Scientist: Which surface does this antibody Fv cover on its target, a putative sugar diacid recognition domain-containing protein from Bacillales?

The target sequence is: MHITEELAYPIIEKLKTIVHYNINIMNESGVIVASTDSTRINQVHEGALYVLKQKSSLIIFENDLDKYHGSKEGINLPIEFMGEIIGVVGVTGSPWNWISL

The starting design is: VH: EVQLVESGGGLVQPGGSLRLSCAASGFTFSDRSMNWVRQAPGKGLEWVSYIKKDGSKTYYADSVKGRFTISRDNAKNSLYLQMNSLRAEDTAVYYCARFKVVGVRPPGEPDRDYWGQGTLVTVSS VL: DIVMTQSPLSLPVTPGEPASISCRSSQSSPPGGGDIKVDWYLQKPGQSPQLLIYLTVLRASGVPDRFSGSGSGTDFTLKISRVEAEDVGVYYCMQSANLYTFGQGTRLEIK

Colleague: It covers a target helix bearing Glu46 and Tyr50, and a loop from Asp64 to Ser71. HC and LC mark the binder's heavy and light chains, each numbered sequentially. Every structure, gain, loss and tie here is computed rather than measured.

Scientist: With the starting design as the template, does HC Val101Gln/Val102Glu/Arg105Lys with LC Gly33Val gain or lose affinity?

Colleague: Neither; predicted affinity is conserved. HC Gln101 adds a hydrogen bond to target Asp66's backbone, while HC Lys105 lacks the arginine's salt bridge to target Glu46. These may offset each other. The template stays.

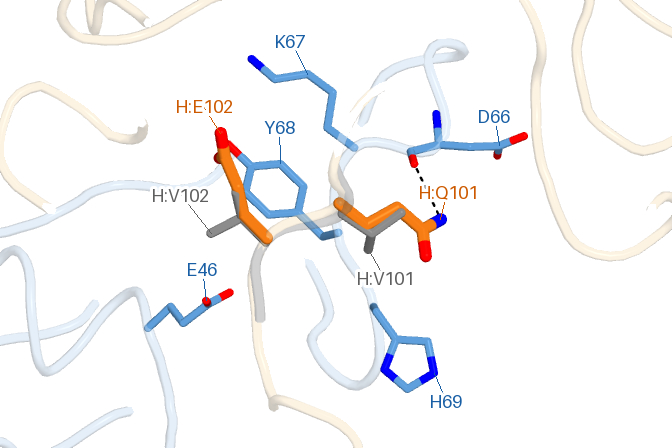
HC Val101Gln/Val102Glu near target Asp66 to His69, with old side chains gray, new ones orange and target residues blue. In every panel, a dashed line is a polar contact in that particular model; some don't hold up in repeat predictions, and the text doesn't count them.

Scientist: Is the effect of HC Lys52Arg/Gly103Pro/Val104Pro positive, negative or null?

Colleague: Negative, as modelled. HC positions 103 and 104 lose their backbone hydrogen bonds to target Glu46 and His69. Proline lacks an amide hydrogen and restricts the backbone, which probably suits this stretch poorly.

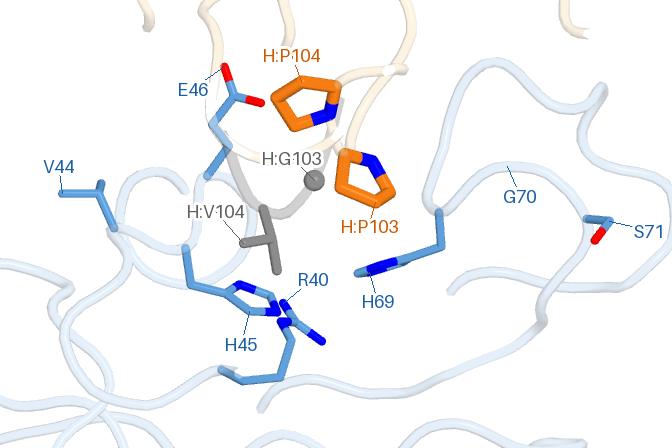
HC Gly103Pro/Val104Pro near target His45, Glu46 and His69.

Scientist: Is binding preserved with LC Tyr54Arg/Leu55Glu/Tyr100Leu?

Colleague: No, predicted binding falls sharply. The original residues lie against target Glu46, Tyr50 and Leu65, respectively. New charges might disrupt that packing, but no reliable pose emerges to show it.

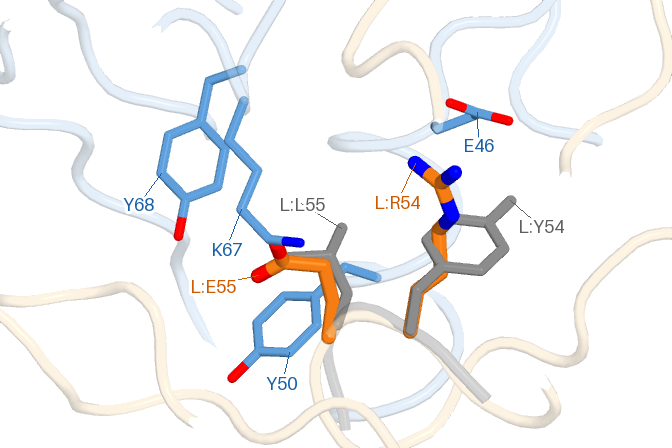
LC Tyr54Arg/Leu55Glu, overlaid on the template's pose, near target Glu46 and Tyr50.

Scientist: Would HC Ser33Asn with LC Leu58Tyr be an upgrade?

Colleague: No, a large predicted downgrade. In the template, HC Ser33 hydrogen-bonds to target Asp66, and LC Leu58 touches target Glu46 and Leu49. Larger residues might crowd either site, though the variant's placement is uncertain.

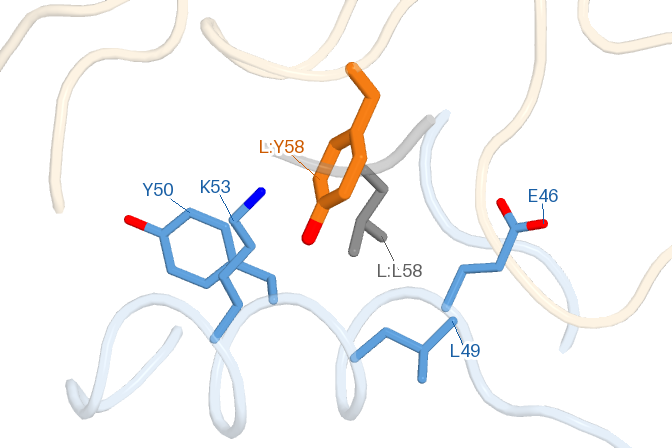
LC Leu58Tyr near target Glu46, Leu49 and Tyr50.

Scientist: Does HC Val101Pro with LC Gly32Ser/Leu58Lys make a weaker binder?

Colleague: Yes, it is predicted to be far weaker, with no trustworthy pose. Proline may distort the HC loop where valine meets target His69, or lysine may fit poorly beside target Leu49.

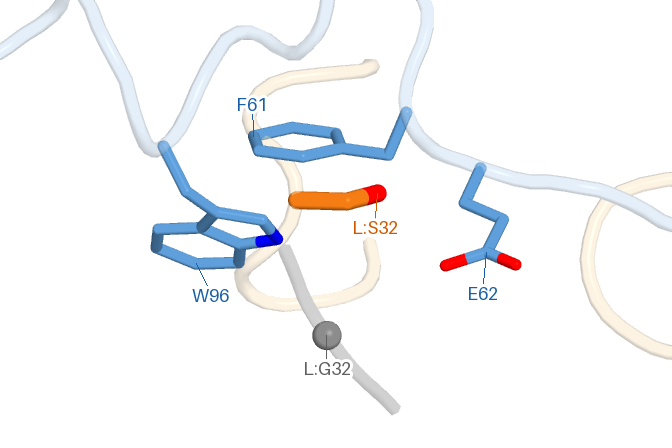
LC Gly32Ser, overlaid on the template's pose, near target Phe61 and Trp96.

Scientist: Does LC Tyr54His/Leu55Val gain or lose affinity?

Colleague: It loses predicted affinity. LC Val55 still touches target Tyr50, but LC His54 drops the tyrosine's hydrogen bond and packing with target Glu46, perhaps for lack of reach. The binder shifts, also losing hydrogen bonds to target Asp64 and Asp66.

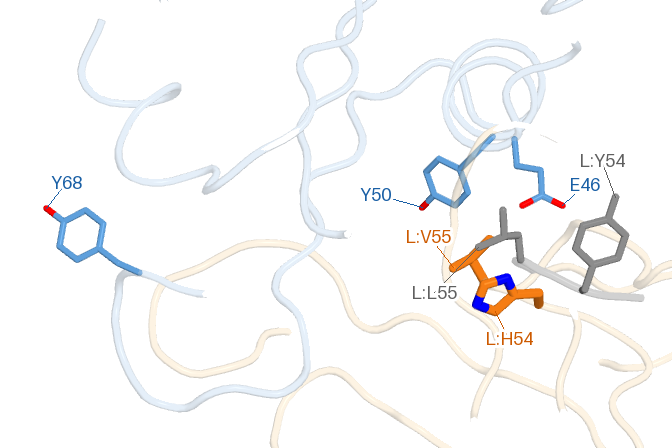
LC Tyr54His/Leu55Val near target Glu46, Tyr50 and Tyr68.

Scientist: What is the effect of HC Lys52Tyr/Arg105Val?

Colleague: Essentially null in the predictions, so the starting design remains the template. HC Val105 keeps the backbone bond and packing with target Val44 but gives up the Glu46 salt bridge, which again looks dispensable.

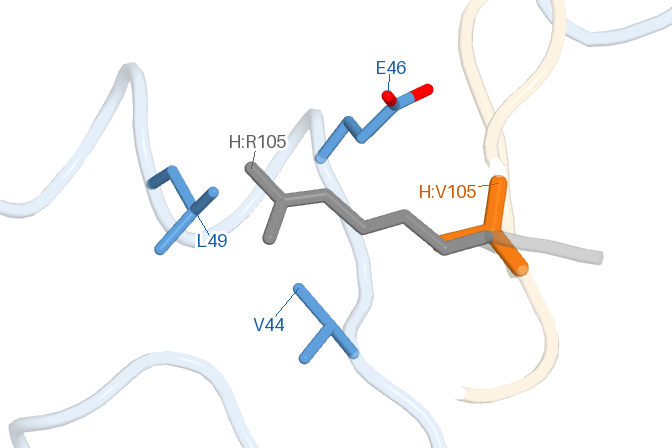
HC Arg105Val near target Val44, Glu46 and Leu49.

Scientist: Is binding preserved with HC Val101Arg/Pro106Asp and LC Ser96Asp/Ala97Phe?

Colleague: Preserved and improved, as computed, and this becomes the template. LC Asp96 adds a salt bridge to target Lys67, which serine only touches. HC Asp106 hydrogen-bonds to target Gln43, where proline has no steady contact, and HC Arg101 stays against target His69. HC Lys52 also pairs with target Asp64. Better polar matching probably helps, though no mutation is isolated.

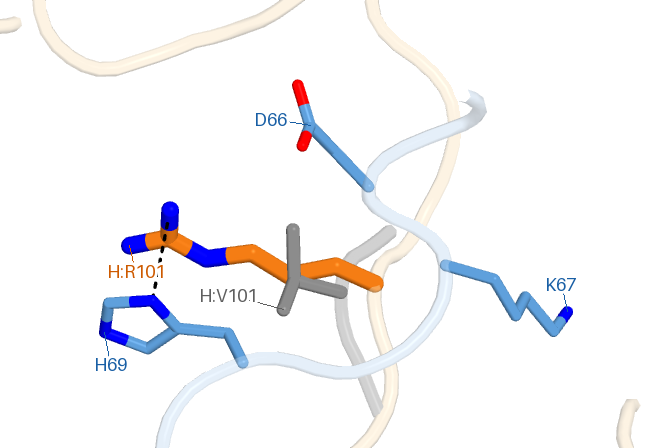
HC Val101Arg near target Asp66, Lys67 and His69.

Scientist: Suppose someone swaps in HC Gly103Leu/Pro107Leu and LC Leu58Phe. Is that an upgrade?

Colleague: No, a steep modelled downgrade. HC Leu103 loses glycine's bond to the backbone of target Glu46, and HC Leu107 leaves target Val44. LC Phe58 adds contact with target Lys53, but the HC loop may need glycine and proline for its shape.

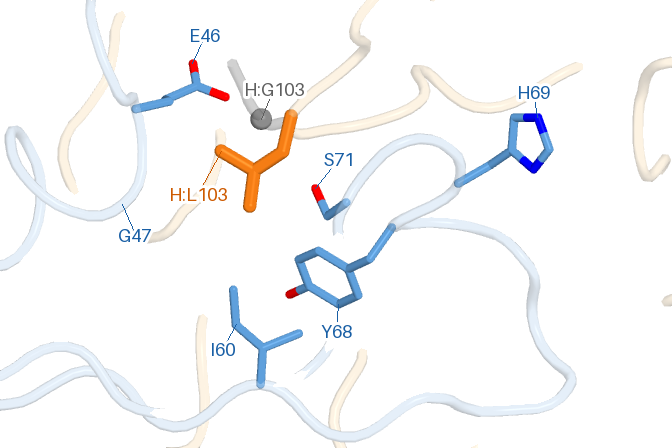
HC Gly103Leu near target Glu46, Gly47 and Tyr68.

Scientist: Does HC Arg105Asp with LC Arg59Gln/Asn98Asp weaken binding?

Colleague: Predicted binding is stronger, in fact, and all three join the template. HC Asp105 trades target Val44 and Glu46 for a salt bridge with target Arg40 and a hydrogen bond to Asn24. LC Gln59 removes a positive charge near target Lys53, plausibly easing repulsion. LC Asp98 makes no lasting contact.

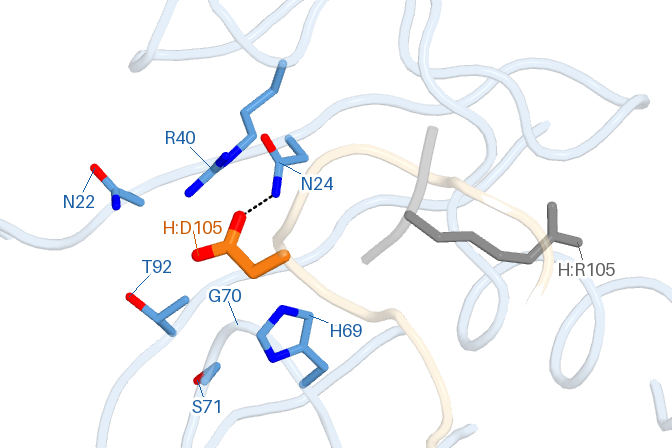
HC Arg105Asp, with the old binder overlaid on the new pose, near target Asn24, Arg40 and Thr92.

Scientist: Does HC Val104Ile/Asp105Leu with LC Lys37Phe gain or lose affinity?

Colleague: Neither; computed affinity holds, and the template stays. The salt bridge to target Arg40 goes, but all three new side chains meet target Ile60, so hydrophobic packing may compensate.

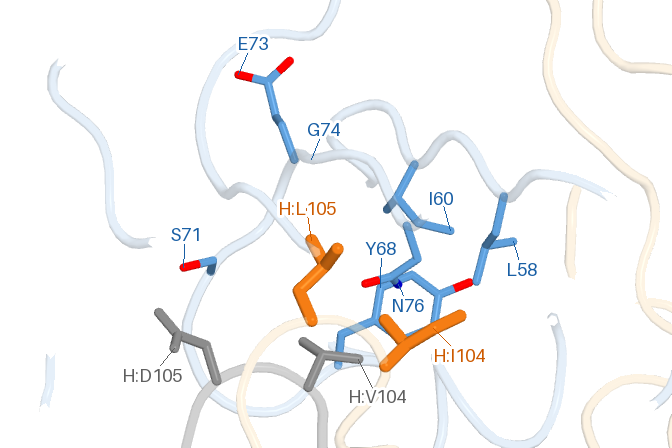
HC Val104Ile/Asp105Leu, with the old binder overlaid on the new pose, near target Ile60, Tyr68 and Ser71.

Scientist: Is the effect of HC Ser33Phe/Val104Thr positive, negative or null?

Colleague: Strongly negative, by prediction. HC Phe33 cannot make serine's hydrogen bond to target Asp66, and the more polar HC Thr104 loses valine's packing against target His45, Ile60 and Tyr68. Either loss could matter.

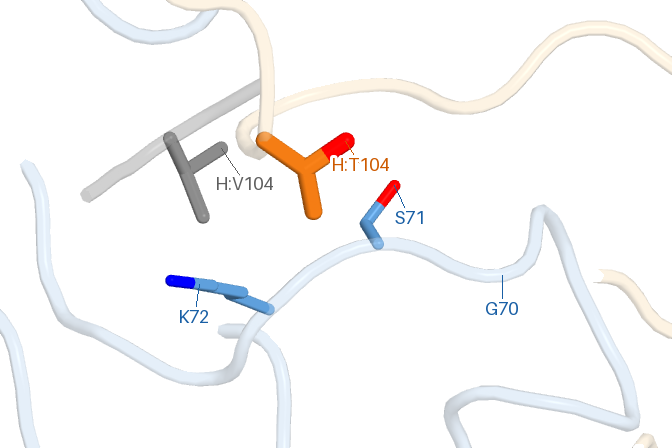
HC Val104Thr, with the old binder overlaid on the new pose, near target Gly70, Ser71 and Lys72.

Scientist: Is binding preserved with HC Pro110Ile and LC Lys37His?

Colleague: Yes, and it is predicted to improve, so both enter the template. HC Ile110 reaches target Glu46, unlike proline. LC His37 keeps lysine's packing against target Tyr50 and adds a hydrogen bond. HC Arg101 also gains a salt bridge to target Asp66. Each may contribute.

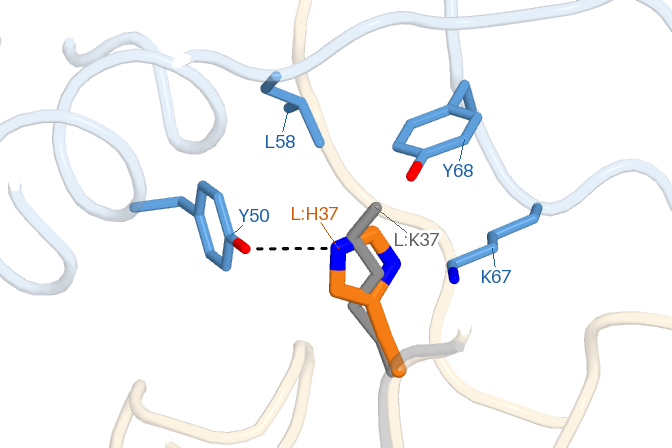
LC Lys37His near target Tyr50, Leu58 and Tyr68.

Scientist: Would HC Lys52Asn/Tyr59Phe/Val102Phe be an upgrade?

Colleague: No, a large computed downgrade. Target Asp64 loses its salt bridge with HC Lys52 and its hydrogen bond from HC Tyr59, while HC Phe102 keeps its backbone bonds. Since HC Lys52Tyr/Arg105Val ties without either Asp64 interaction, these losses don't fully explain the drop.

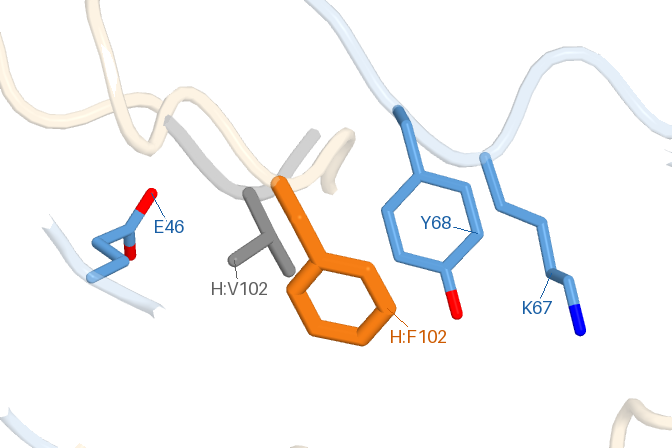
HC Val102Phe near target Glu46, Lys67 and Tyr68.

Scientist: Does HC Tyr50Phe/Val102Ile with LC Asp35Thr make a weaker binder?

Colleague: Yes, it is expected to be weaker. HC Phe50 lacks the hydroxyl that bonds to target Asp64's backbone, and the salt bridge to target Arg40 and hydrogen bond to target Tyr50 also disappear. Extra packing by HC Ile102 apparently cannot compensate.

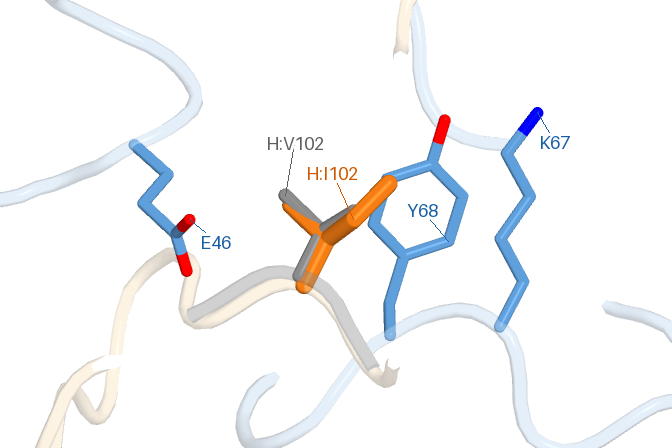
HC Val102Ile near target Glu46, Lys67 and Tyr68.

Scientist: Which design is best overall?

Colleague: The one carrying HC Val101Arg/Arg105Asp/Pro106Asp/Pro110Ile and LC Lys37His/Arg59Gln/Ser96Asp/Ala97Phe/Asn98Asp. It is predicted to bind far better than the start, with a confidently modelled interface.

Its sequence is: VH: EVQLVESGGGLVQPGGSLRLSCAASGFTFSDRSMNWVRQAPGKGLEWVSYIKKDGSKTYYADSVKGRFTISRDNAKNSLYLQMNSLRAEDTAVYYCARFKRVGVDDPGEIDRDYWGQGTLVTVSS VL: DIVMTQSPLSLPVTPGEPASISCRSSQSSPPGGGDIHVDWYLQKPGQSPQLLIYLTVLQASGVPDRFSGSGSGTDFTLKISRVEAEDVGVYYCMQDFDLYTFGQGTRLEIK

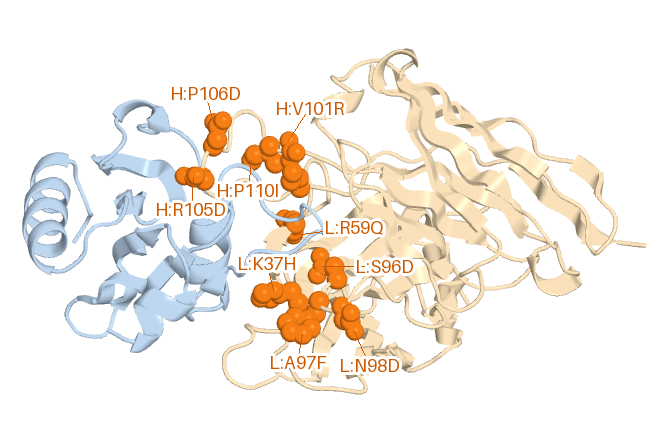
The final complex, with the target pale blue, the binder pale orange and mutated side chains as orange spheres.

Scientist: What does this target want from a binder?

Colleague: The predictions favor an HC loop that bonds to the target's backbone through HC Val102 and Gly103, with valine or isoleucine at HC 104 against target Ile60 and Tyr68. Around it, they favor opposite charges: HC Lys52 and Lys57 for target Asp64, HC Arg101 for target Asp66, HC Lys100 for target Glu46, and LC Asp96 for target Lys67. HC Asp105 suits target Arg40, though that position tolerates variety.

They also favor hydroxyls at HC Ser33, HC Tyr50, HC Tyr59 and LC Tyr54 facing the target's acidic residues, with LC His37, Leu55 and Leu58 around target Tyr50. Since the mutations come in groups, the cautions are inferences: avoid proline at HC 101, 103 and 104, bulk at HC 33 and 103, polarity at HC 104, and replacing LC Tyr54, Leu55 or Leu58.